Editing a minibinder against a bacterial DUF985 domain-containing protein

The target is a DUF985 domain-containing protein from bacteria.

Target sequence: MMQDLIRQLDLRPHPEGGHYRETLRLPPGSDGRSRMTAILFLLGPGERSHWHRVDAAELWLWHAGAPLTLAIADEPPLRLGANVTAGERPQALVPADAWQAAWAEQGWALVSCVVAPGFDFAGFELAPPDWQPRG

Starting minibinder: SERLELARRVIYFYADQRSGSKERFGSERARRALIRIFEAYGVSPEFVRRRLEEFLRENSGELSEAERERLRREFEKLLRRYEEVRR

All structures and binding outcomes described here were computed, and none was measured.

1. With R9Y, the variant was predicted to bind more weakly than the starting design, which remained the reference. Arg9, in the binder's first helix, had lain along target Pro13, His14 and Pro15 and hydrogen-bonded to the backbone of His14 and Gly18. Tyrosine kept only the Pro13 contact, and a salt bridge from binder Arg24 to target Asp120 also disappeared. A long, flexible hydrogen-bond donor probably suits this exposed backbone better than a rigid ring does.

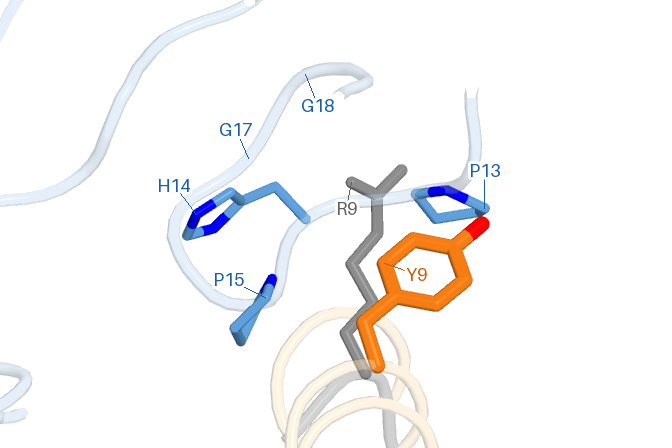
R9Y beside target Pro13, His14, Pro15, Gly17 and Gly18, with the old side chain in gray, the new one in orange and target residues in blue. Only one of the repeated predictions is pictured each time, with dashes for its possible hydrogen bonds; the text counts only contacts that most of the models share.

2. L6F, R29Y and L34I together lowered predicted affinity sharply and were dropped. Leu6 in the first helix had touched target Glu16 and His50, while in the third helix Leu34 had met target Phe121 and Arg29 had grazed Asp55 and Ala122. The variant could not be placed reliably on the target, leaving its new contacts unknown and no single edit to blame.

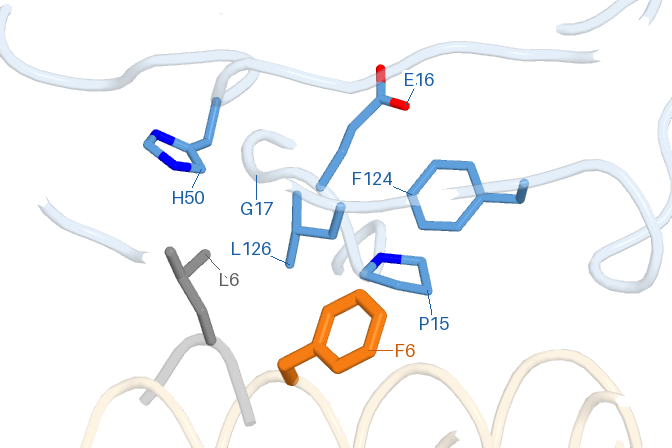
L6F with target Pro15, Glu16, Gly17, His50, Phe124 and Leu126.

3. A40K left predicted affinity essentially unchanged, so the reference stayed. Like the alanine in this third-helix position, lysine touched target Pro128, and it added a salt bridge to Glu125 and a hydrogen bond to the Leu126 backbone. However, binder Arg24 lost its salt bridge to target Asp120. The changes may have offset each other, and exposed charge pairs often gain little over contact with water.

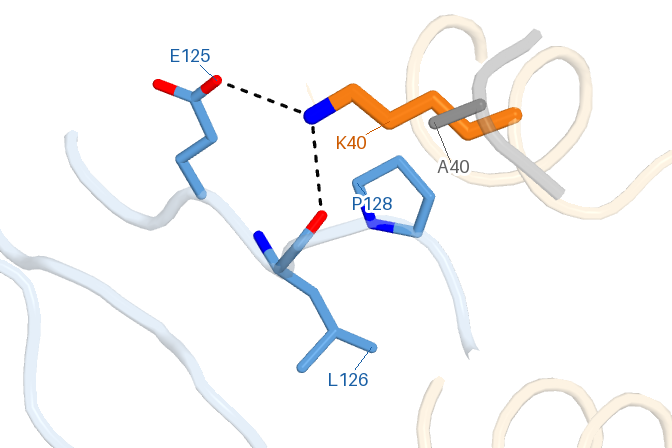
A40K with target Glu125, Leu126 and Pro128.

4. The variant carrying L4E was predicted to bind more tightly and became the reference. Neither residue at this first-helix position made steady contact with the target. Elsewhere, binder Glu2 and Leu6 gained contacts with target Pro129, and the backbone of binder Gly20 hydrogen-bonded to target Arg25. The effect was presumably indirect: glutamate tends to be favorable near the start of a helix and may have helped this one settle.

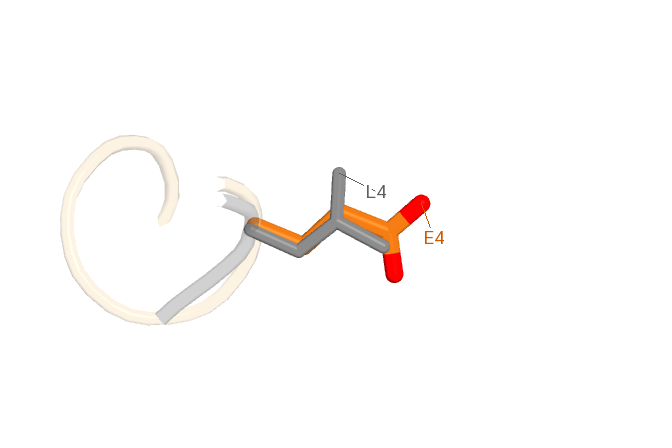
L4E, with no target residue close enough to be drawn.

5. Predicted affinity increased with Q17R, L34F and I37V, and all three were carried into the new reference. Binder loop position 17 had no steady target contact before or after. In the third helix, Phe34 inherited leucine's contact with target Phe121, and Val37 kept isoleucine's with Phe124 and Leu126. The binder shifted, its Arg9 gaining a hydrogen bond to the target's Pro15 backbone and its Tyr12 reaching Pro13, while its Glu2 left target His50 and its Arg3 left Pro129. A larger ring beside a smaller branched residue may have fitted the hydrophobic patch better, though no edit can be credited alone.

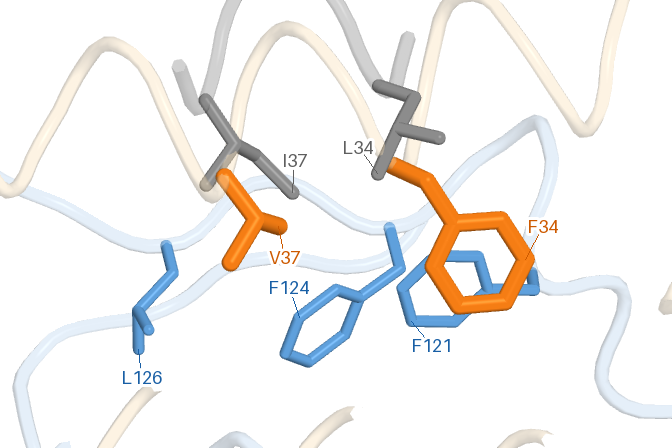
I37V and L34F with target Phe121, Phe124 and Leu126.

6. The predicted effect of Y12S, F25E and R31I was negative, and they were discarded. Ser12 in the first helix still touched target Pro13, but offered less surface than tyrosine. Binder positions 25 and 31, in the second and third helices, had no steady target contact in either form. Binder Phe13 lost target His14, and binder Arg18 lost its salt bridge and backbone hydrogen bond to target Asp10. Those losses may explain the decline, but cannot be traced to one edit.

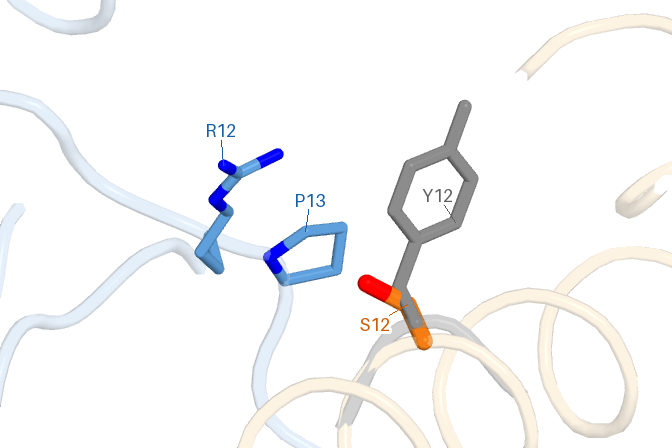
Y12S with target Arg12 and Pro13.

7. For S21F, A30Q and F34R, predicted affinity was far lower, and the reference was kept. Binder Ser21, in a loop, had only brushed target Arg25, and Ala30 in the third helix had just reached Phe121 and Ala122. Binder Phe34 had rested against target Phe121. No dependable binding arrangement emerged. Putting a charge against that aromatic patch was a plausible cause, although both other edits also added bulk near the target.

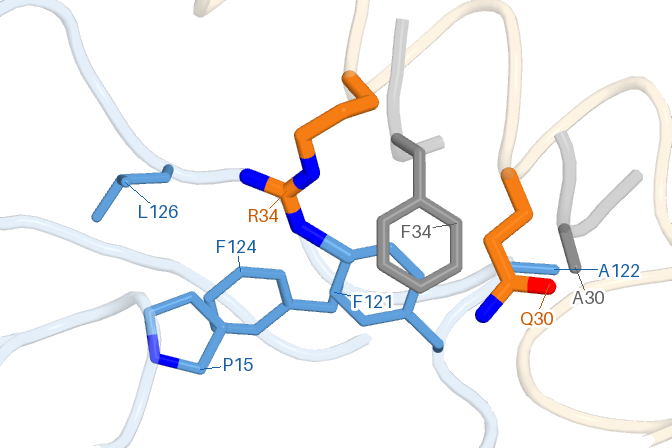
A30Q and F34R with target Pro15, Phe121, Ala122, Phe124 and Leu126.

8. Combining D16K, R18Q and R36K gave a variant predicted to bind much more weakly, and it was set aside. In the binder's loop, Asp16 had hydrogen-bonded to target Tyr20, and Arg18 had paired with target Asp10 while lying against Arg12 and Arg21 despite their like charge. Binder Arg36 in the third helix had hydrogen-bonded to the target's Ala122 backbone. The variant's position was uncertain, but the edits may have disturbed several of these polar links at once.

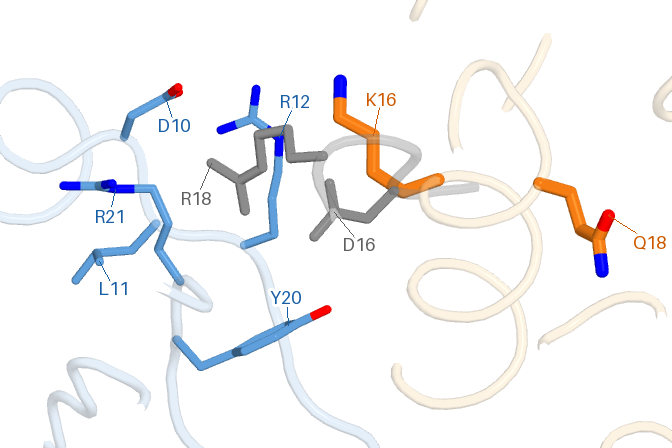
R18Q and D16K, laid onto the reference pose, with target Asp10, Leu11, Arg12, Tyr20 and Arg21.

9. F34A alone caused a large decrease in predicted affinity, so Phe34 stayed. Alanine still touched target Phe121, and binder Tyr14 now reached it too, while binder Phe13 lost target His14. A methyl group probably could not replace the broad nonpolar surface of a ring. Keeping a contact was therefore no guarantee of keeping its value.

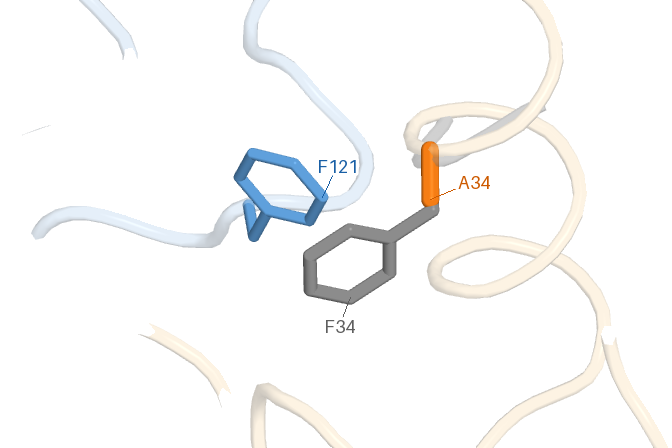
F34A with target Phe121.

10. S19G, R29M and A40M had a strongly negative predicted effect and were not kept. Binder Ser19 in the loop had hydrogen-bonded to target Glu22 and Arg25. In the third helix, Arg29 had formed a salt bridge with target Asp120 and touched Ala122, and Ala40 had met Pro128. The variant found no well-defined position. Losing the hydroxyl and the charge seemed likelier causes than added length at position 40, where lysine had been tolerated in the starting design.

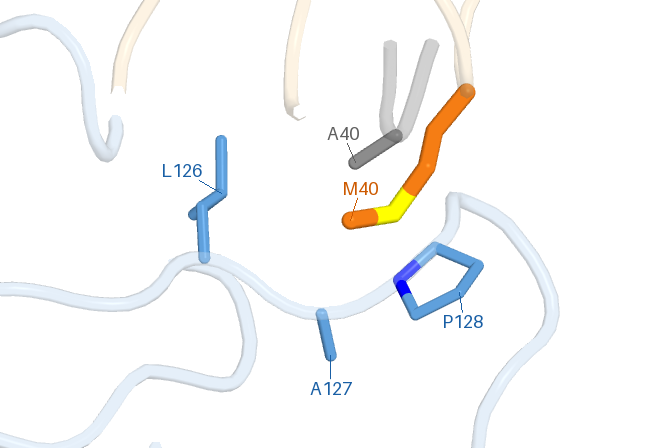
A40M with target Leu126, Ala127 and Pro128.

11. The variant with F13H, R24K and R29T was predicted to bind far more weakly, leaving the reference in place. Binder Phe13 in the first helix had nestled among target His14, Pro15, Tyr20 and Phe121. Binder Arg24 in the second helix no longer had a steady partner, whereas Arg29 had held target Asp120. With no trustworthy placement, the cause remained open, but a more polar ring at 13 and an uncharged residue at 29 were both candidates.

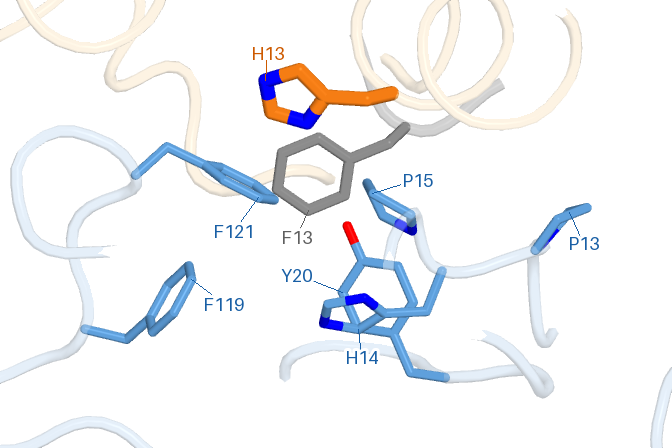
F13H with target Pro13, His14, Pro15, Tyr20, Phe119 and Phe121.

12. Predicted affinity fell steeply with D16Y, S19T and A40L, which were rejected. The binder's Asp16 and Ser19 had supplied loop hydrogen bonds to target Tyr20, Glu22 and Arg25, and its Ala40 had touched Pro128. All three replacements were bulkier, and tyrosine also removed a negative charge. The modelled complex was too uncertain to show which change mattered.

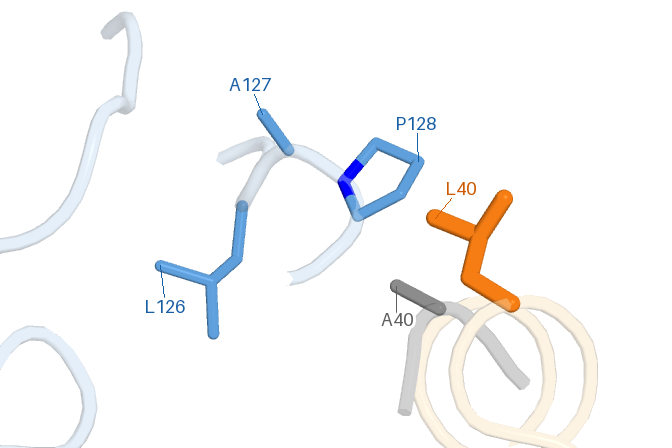
A40L with target Leu126, Ala127 and Pro128.

13. With only D16V, predicted affinity was much lower, and Asp16 was retained. Valine's side chain cannot make the hydrogen bond that this loop aspartate had made to target Tyr20, and the variant had no reliable placement. Aspartate's charge may also have suited nearby target Arg12, or its shape may have supported the loop. This edit showed that position 16 mattered on its own.

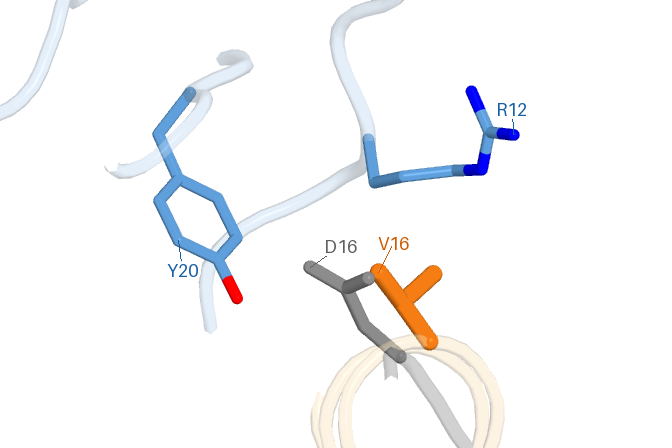
D16V, laid onto the reference pose, with target Arg12 and Tyr20.

14. E23R made no appreciable difference to predicted affinity and was not adopted. Binder Glu23 in the second helix had formed a salt bridge with target Arg25 in the starting design, but had no steady target contact in the reference. Arginine made none either, which probably explains why reversing the charge was tolerated.

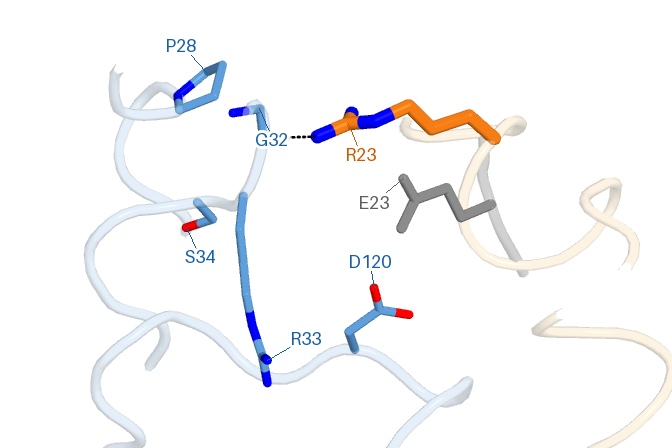
E23R with target Pro28, Gly32, Arg33, Ser34 and Asp120.

15. D16V, S21I and F34M produced a large drop in predicted affinity, and the reference again stood. The edits replaced the binder residues that had bonded to target Tyr20, skimmed Arg25 and leaned on Phe121, respectively, and no convincing complex resulted. Since D16V had done comparable harm alone, this variant revealed little about isoleucine at 21 or methionine at 34.

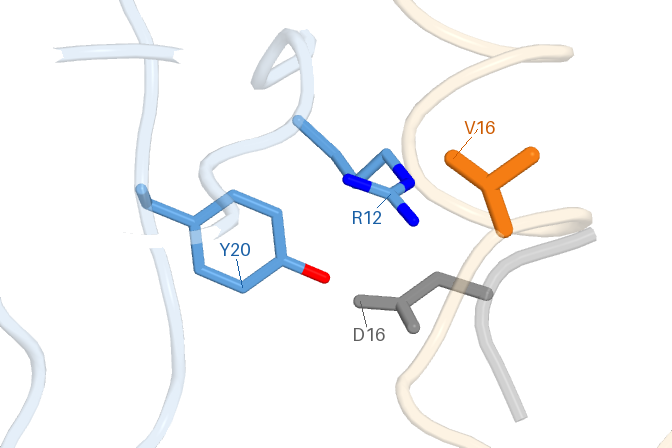
D16V, laid onto the reference pose, with target Arg12 and Tyr20.

16. After S21R, A33G and Y41K, the binder was predicted to bind much more weakly, and the edits were abandoned. Binder Ser21 had sat near target Arg25. In the third helix, Ala33 had touched target Phe121 and Ala122, and Tyr41 had covered Leu126 and Pro129. The variant could not be positioned with confidence. Charge repulsion at 21, a looser helix at 33 and the lost ring at 41 could each have contributed.

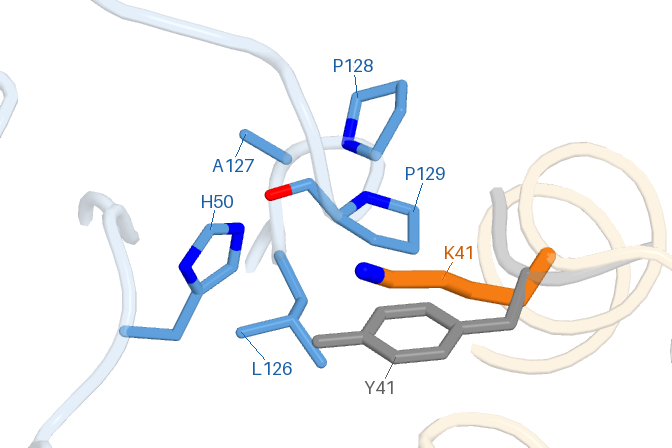
Y41K, laid onto the reference pose, with target His50, Leu126, Ala127, Pro128 and Pro129.

The best design overall was variant 5, carrying L4E, Q17R, L34F and I37V. It was predicted to bind far more tightly than the starting design, with a confidently modelled interface.

Final minibinder: SEREELARRVIYFYADRRSGSKERFGSERARRAFIRVFEAYGVSPEFVRRRLEEFLRENSGELSEAERERLRREFEKLLRRYEEVRR

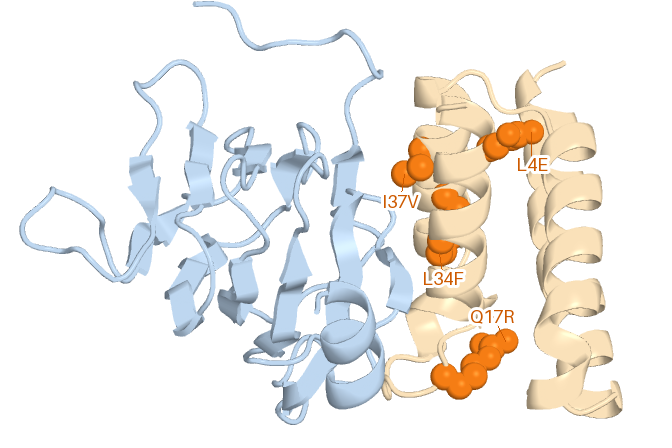
The whole final complex, with the target in pale blue, the binder in pale orange and side chains that differ from the start as orange spheres.

For this target, the predictions favored nonpolar coverage of Phe121, Phe124, Leu126, Pro128 and Pro129 by the binder's third helix. Binder Phe34 had the clearest support, accompanied by small Ala33 and Ala40, branched Val37 and aromatic Tyr41. Along target Pro13 to Pro15, the favored design used Arg9 to hydrogen-bond to the backbone, with Val10, Tyr12 and Phe13 supplying nonpolar surface. Away from the interface, glutamate was preferred to leucine at binder position 4.

The predictions also favored keeping the polar links, most clearly binder Asp16 to target Tyr20. Binder Arg18 to target Asp10, Ser19 to Glu22 and Arg25, Arg29 to Asp120, and Arg36 to the Ala122 backbone appeared useful too, although these residues were changed only in combinations. The clearest things to avoid in the binder were tyrosine at 9, valine at 16 and alanine at 34, each of which lowered predicted affinity on its own.